A binder for Myosin-3 had to cover a helical surface where aliphatic and aromatic side chains lie among polar and charged ones. The chemical problem was to shield the former from water without leaving the latter buried and unpaired. All structures and outcomes here were predicted by a model, and none was measured.

Target sequence: MEVRGCLNFEFVATTYSAMDLIAYVLSDSKYYLESLYNKASQELKDKKSDKGEKLAELFDLLFEYIKDKKFERLKEPSTYDSTCKSLYPEQNTSQKMQRVVLIGYTYDKKTPPYYTIVDMGS

Starting minibinder, 75 residues long: MSRRELEAIDRAMEREERRLRRALREVRRTKRRLAPFGDFFPDMRRELDAEEHQLEVLIAGMEFLRELVRARRRQ

In silico complex, binder last:
């Protein structure tokens, strides 16, 4: 129990320290967040790895820490629309979405949206 | 960020990555030691699984962002 308690404290301190450093790096330029989005989108296409899912989860967490109010998250879509992009280019976008994989965002509304990635299934 | 700041950030990220990987090893070791008794400690098993997952997420993120910082350093 005492050893487990010490490990839990170290876990919390370690993860907050890492989160603070990552947030500091991301605050330097809007292009770091864009780079993370792009990398997650790319890695999500790899069916043999969960790296894309991990990066997408990190993106979701870090969006809450971004102080620049020009960053706005898109609404999660219920149907495939003009703000969406299919996970695989061969997927039929007329059928029902299987799941939303990575919700997109906009920066200052002066640029095109970073699309919401959706898996349309087979 | 200046080149000096980017170098300092890269060194800090390297240290944090080592700390994250050490923490991940400890969580995995604890999970292995708990495995024979897991039916009696389901809350601890769930907590350890969640901790392992969060560490893996942070490590993946740290690896990617560190490469971006290194690329800017070389410019």
């Amino acid at each position: 129990m005492e050893v487990r308690g010490c490990l839990n404290f170290e876990f919390v301190a370690t993860t907050y320290s890492a989160m603070d450093l990552i947030a500091y790096v991301l605050s330097d330029s809007k292009y770091y967040l864009e780079s993370l989005y792009n990398k997650a989108s790319q890695e999500l296409k790899d069916k043999k790895s969960d790296k894309g899912e991990k990066l997408a989860e990190l993106f979701d967490l870090l969006f809450e820490y971004i102080k620049d109010k020009k960053f706005e998250r898109l609404k999660e879509p219920s149907t495939y629309d003009s703000t969406c992009k299919s996970l695989y280019p061969e997927q039929n976008t007329s059928q029902k979405m299987q799941r939303v994989v990575l919700i997109g965002y906009t920066y200052d509304k002066k640029t095109p949206p970073y699309y919401t990635i959706v898996d349309m299934g087979s | 960020m200046s080149r000096r700041e980017l170098e300092a950030i890269d060194r800090a990220m390297e240290r944090e990555e080592r700390r994250l990987r050490r923490a991940l090893r400890e969580v995995r070791r604890t999970k292995r030691r708990l495995a024979p008794f897991g039916d009696f400690f389901p809350d601890m098993r769930r907590e350890l699984d969640a901790e392992e997952h969060q560490l893996e997420v942070l490590i993946a993120g740290m690896e990617f962002l560190r490469e971006l910082v290194r690329a800017r350093r070389r410019q």

The binder met the target with two helices. Each mutant was made from the running best, initially this starting design.

Changing Val57 to Ile and Ala60 to Leu, in the binder's second helix, sent computed binding far up. Ile57 kept the valine's contacts with target Lys54, Glu57 and Leu58. Where the alanine had only grazed the surface, Leu60 rested against target Lys51 and Leu55. The larger side chains probably buried more nonpolar surface, although their contributions were not separated. Both were carried forward.

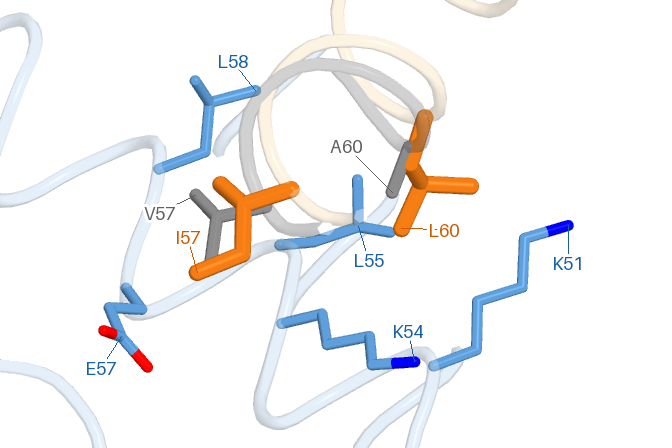
Binder Val57 to Ile and Ala60 to Leu, with old side chains gray, new ones orange, and target Lys51, Lys54, Leu55, Glu57 and Leu58 blue. Dashes in these pictures mark polar contacts in a single prediction; only those that persist from model to model count as bonds in the text.

A mutant combining Ile9 to Phe in the first helix with Met62 to Ser in the second ranked worse. Position 9 moved from target Tyr24 to Leu21 and Val25. Met62 had covered target Ala18 and Ile22, whereas serine scarcely reached Ile22. Uncovering that nonpolar patch was a plausible cost, but the phenylalanine could also have contributed.

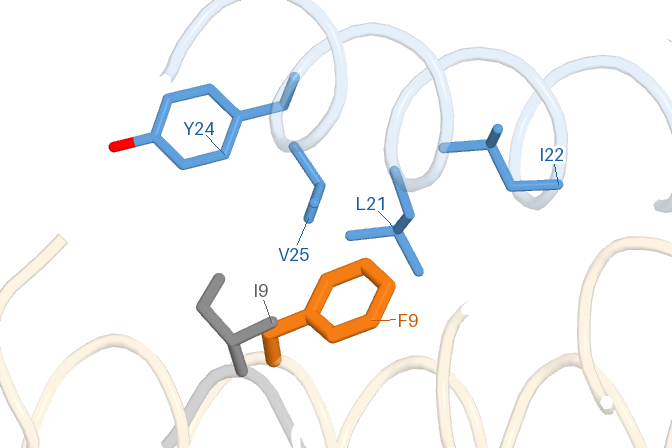
Binder Ile9 to Phe, with target Leu21, Ile22, Tyr24 and Val25.

Leu65 to Gln, in the second helix, was predicted to be very harmful. Leucine had contacted target Ile22, Leu26 and Tyr32, and glutamine retained only Ile22. A salt bridge from binder Glu47 to target Arg4 also disappeared. The polar amide was probably a poor match for this hydrophobic cluster.

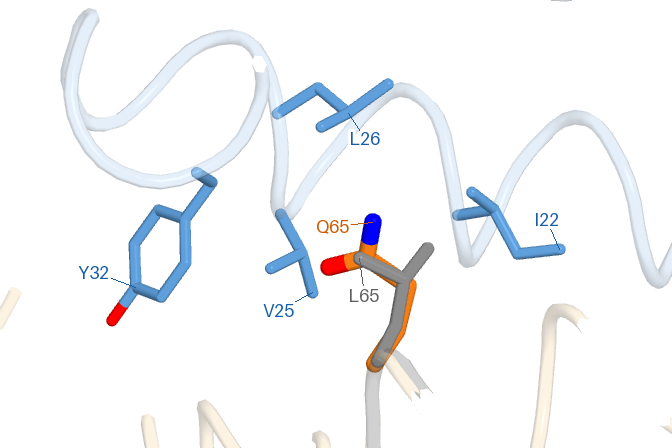
Binder Leu65 to Gln, among target Ile22, Val25, Leu26 and Tyr32.

With Ile9 to Val and Met13 to Trp in the first helix, the design was predicted to bind worse. Valine still touched target Tyr24, and tryptophan added target Ile22 to the methionine's partners, Leu21 and Val25. Binder Met62, however, lost target Ala18, so the bulky indole may have disturbed neighbouring packing.

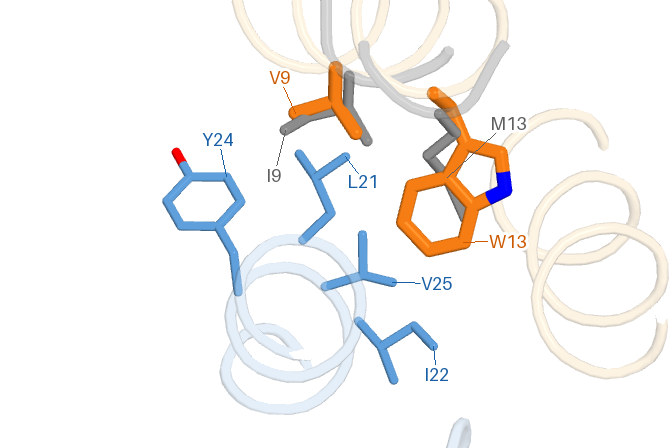
Binder Ile9 to Val and Met13 to Trp, near target Leu21, Ile22, Tyr24 and Val25.

Leu68 to Phe, in the second helix, lowered computed binding. Both side chains lay against target Tyr32 and Ser35, and binder Glu47 gained a contact with target Leu7. The contacts did not explain the decline.

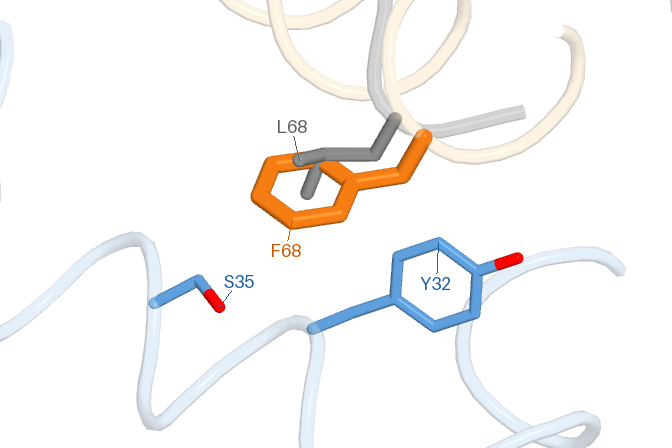
Binder Leu68 to Phe, beside target Tyr32 and Ser35.

Ala23 to Leu in the first helix, together with Glu51 to Gln in the second, ranked better and became the running best. Alanine had merely brushed target Thr14, while leucine reached Glu10, Phe11 and Thr14. Gln51 stayed against target Phe11 and gained a hydrogen bond to Asn8. A neutral amide may have been easier to bury beside the aromatic ring than a carboxylate.

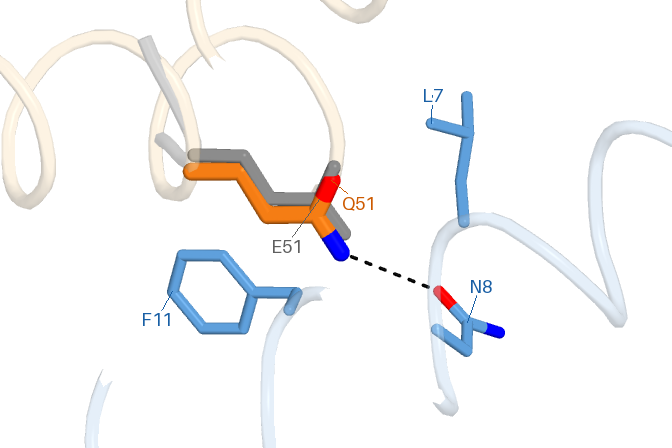
Binder Glu51 to Gln, with target Leu7, Asn8 and Phe11.

Computed binding fell steeply with Leu20 to Ser and Leu58 to Ala, one in each helix. Leu20 had covered target Thr14 and Ala18, but serine made no lasting contact. Leu58 had rested on target Thr15, while alanine only skimmed Ala18 and Ile22. Binder Gln51 also lost its hydrogen bond. Shortening both leucines probably hollowed out the middle of the interface.

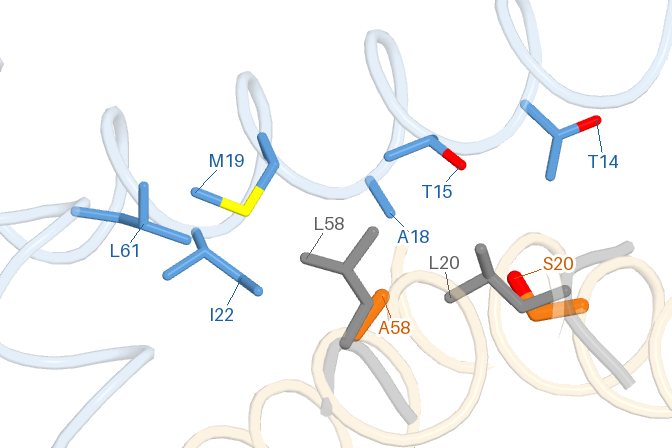
Binder Leu20 to Ser and Leu58 to Ala, around target Thr14, Thr15, Ala18 and Ile22.

Reverting Leu23 to Ala was predicted to be harmless, leaving the rank about the same. The first-helix contacts with target Glu10 and Phe11 vanished and Thr14 was hardly reached, while binder Arg19 gained a hydrogen bond to target Ser17. This pointed to Gln51 as the main source of the earlier paired gain. The running best kept Leu23.

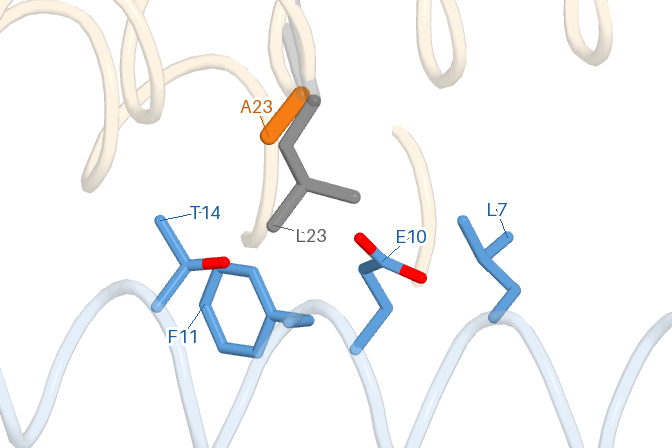
Binder Leu23 to Ala, near target Leu7, Glu10, Phe11 and Thr14.

The second-helix mutant carrying Gln51 to Tyr and Met62 to Trp ranked far worse. Gln51 had engaged target Asn8 and Phe11, and Met62 had engaged target Ala18 and Ile22. The mutant could not be placed reliably on the target, so its contacts were unknown, and crowding by the large rings remained a conjecture.

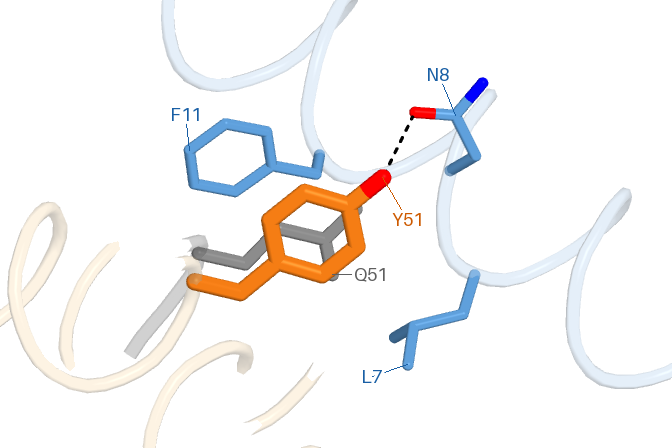
Binder Gln51 to Tyr, with target Leu7, Asn8 and Phe11.

Ala12 to Tyr, in the first helix, was predicted to be harmful. Like alanine, tyrosine touched only target Leu21. Binder Met62 gained that same partner, while binder Glu16 stopped packing against target Ser17. The ring may have displaced its neighbours without finding a new partner of its own.

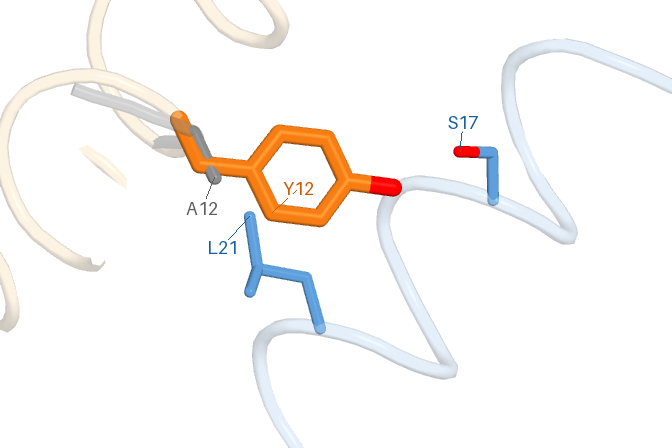
Binder Ala12 to Tyr, beside target Ser17 and Leu21.

After Gln51 to Val and Leu60 to Val in the second helix, the design was predicted to bind far worse. Val51 retained target Phe11 but could not hydrogen-bond to Asn8. Val60 kept target Lys51 and Leu55 but lost Lys54. Both the shorter reach and the lower helix propensity of valine could have mattered.

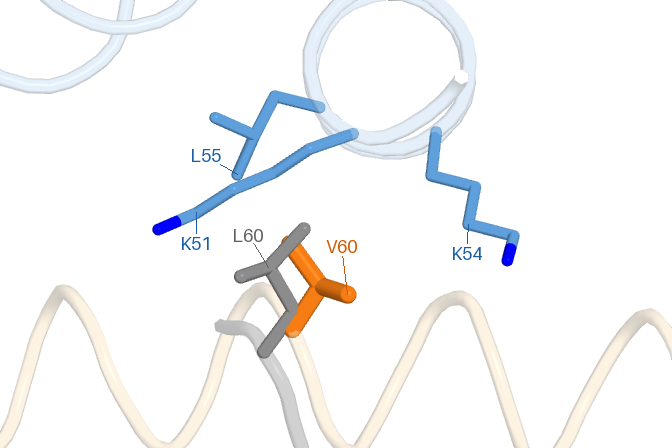
Binder Leu60 to Val, with target Lys51, Lys54 and Leu55.

Leu20 to His and Leu23 to Tyr, in the first helix, drove computed binding far down. Both kept their target partners, with histidine adding Thr15 and tyrosine a hydrogen bond to the Phe11 backbone. Elsewhere, binder Met13, Glu16 and Gln51 lost contacts with target Val25, Leu21 and Asn8, respectively. Accommodating the larger, more polar rings may have unsettled the wider interface.

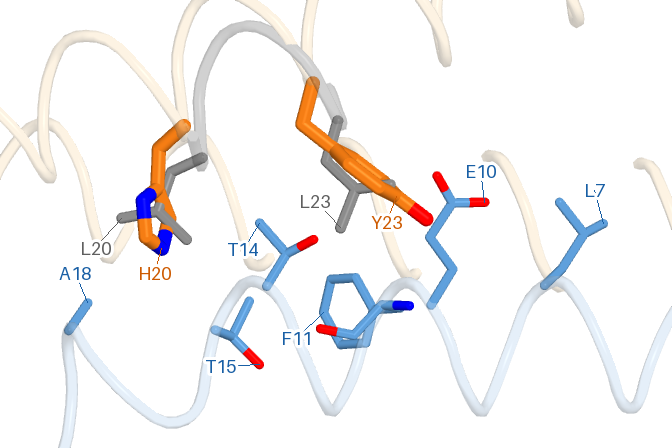
Binder Leu20 to His and Leu23 to Tyr, along target Glu10, Phe11, Thr14, Thr15 and Ala18.

Met1 to Arg, in the binder's N-terminal loop, was predicted to be helpful and was carried forward. Methionine had lain against target Tyr24 and Asp28. Arginine stayed against Asp28 and formed a salt bridge with it, suggesting that this acidic spot suited a complementary charge better than a nonpolar side chain.

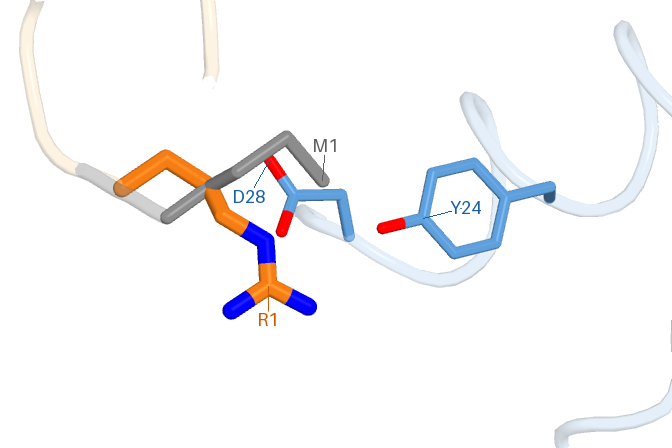
Binder Met1 to Arg, near target Tyr24 and Asp28.

Arg72 to Lys, late in the second helix, ranked about the same and was not adopted. Arginine had made a salt bridge with target Asp28 and a hydrogen bond to Tyr32, whereas lysine only grazed Ser29 and Tyr32. Binder Leu65 also lost target Tyr32. These interactions apparently added little, perhaps in part because binder Arg1 already paired with the aspartate.

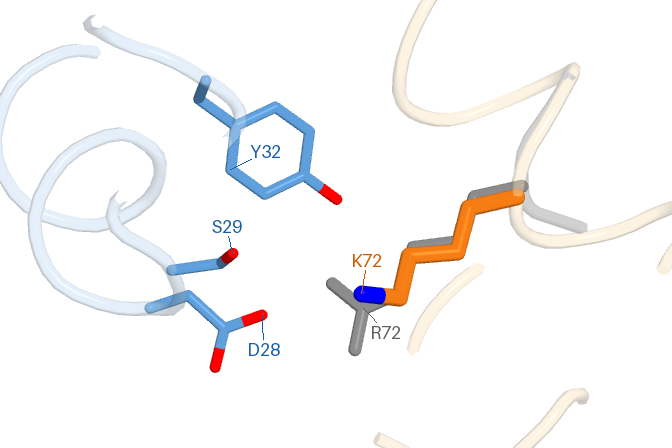
Binder Arg72 to Lys, with target Asp28, Ser29 and Tyr32.

A mutant with Glu16 to Met and Thr30 to Gln in the first helix and Gln54 to Met in the second was predicted to bind better, and became the running best. Met16 gave up a hydrogen bond to target Ser17 but packed against Ala18 as well as Ser17 and Leu21. Met54 kept target Phe11 and added Leu61. Gln30, like threonine, hardly met target Leu7. Added nonpolar burial plausibly outweighed the polar losses, which included the bond from binder Gln51 to target Asn8, but no change was tested alone.

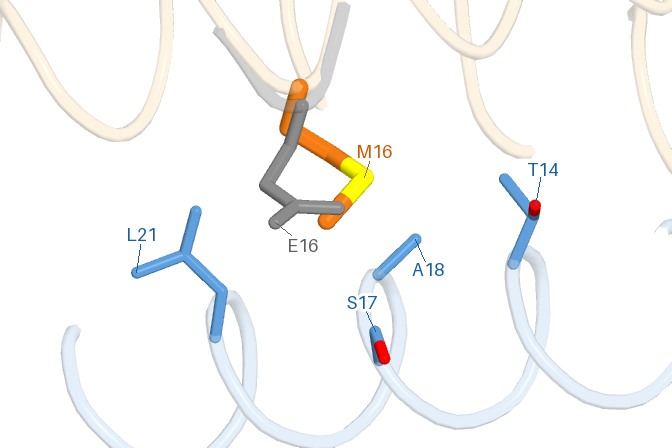
Binder Glu16 to Met, among target Thr14, Ser17, Ala18 and Leu21.

Computed binding held roughly steady with Ile9 to His and Phe64 to Gln, one in each helix. Position 9 exchanged target Tyr24 for Val25 and Asp28, and position 64 lost target Ser35 and Leu36 while keeping Lys39. New polar links may have compensated: binder Glu47 paired with target Arg4, and both it and binder Gln51 hydrogen-bonded to target Asn8. Neither change was kept.

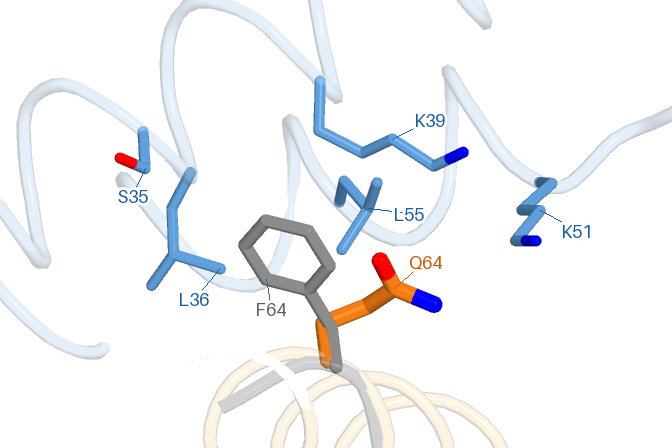
Binder Phe64 to Gln, near target Ser35, Leu36 and Lys39.

Glu56 to Tyr with Leu68 to Ser, both in the second helix, ranked worse. Tyrosine still touched target Lys54 but forfeited the salt bridge, and serine kept target Tyr32 but lost Ser35. Either loss could have been responsible, and a new salt bridge from binder Glu47 to target Arg4 apparently did not make up the difference.

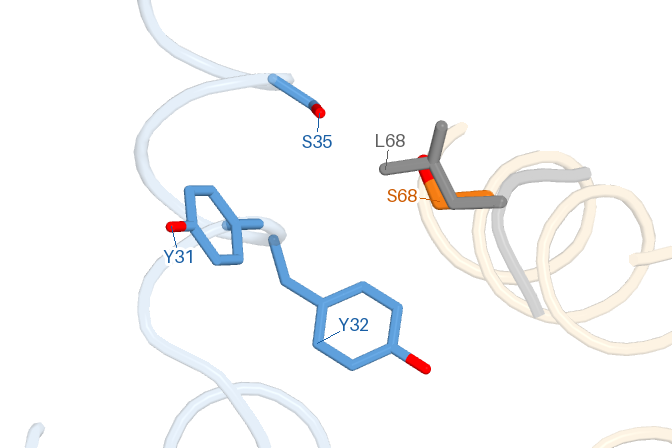
Binder Leu68 to Ser, with target Tyr31, Tyr32 and Ser35.

The overall best design carried Met1 to Arg, Glu16 to Met, Ala23 to Leu, Thr30 to Gln, Glu51 to Gln, Gln54 to Met, Val57 to Ile and Ala60 to Leu. It ranked far better than the start, and its interface was predicted with confidence.

Final sequence: RSRRELEAIDRAMERMERRLRRLLREVRRQKRRLAPFGDFFPDMRRELDAQEHMLEILILGMEFLRELVRARRRQ

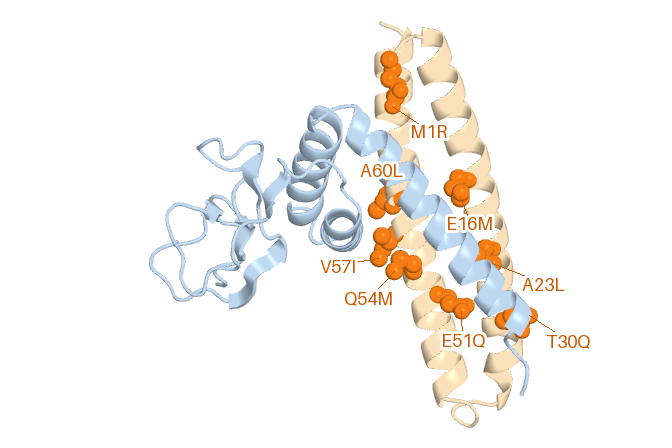
The whole final complex, with the target pale blue, the binder pale orange and side chains that differ from the start as orange spheres.

The predictions favored a continuous face of medium-sized hydrophobic side chains. Binder Met16, Leu20, Leu58, Met62 and Leu65 covered the target stretch from Thr14 to Leu26, with the clearest single-change evidence at Leu65. Binder Met54, Ile57 and Leu60 extended this face to target Leu61, Leu58 and Leu55, though their support came from combined changes. Neutral glutamine was favored at binder position 51, beside target Phe11, and arginine at position 1, opposite target Asp28. Binder positions 23 and 72 tolerated the replacements tried singly, as did 9 and 64 when changed together.

The predictions disfavored making the central hydrophobic residues small or polar. They also favored alanine at binder position 12 and leucine at 68 over aromatic rings. Every mutant that introduced Phe, Tyr or Trp ranked lower, often with other changes present, so the modelled preference was for aliphatic or methionine packing over added aromatic bulk.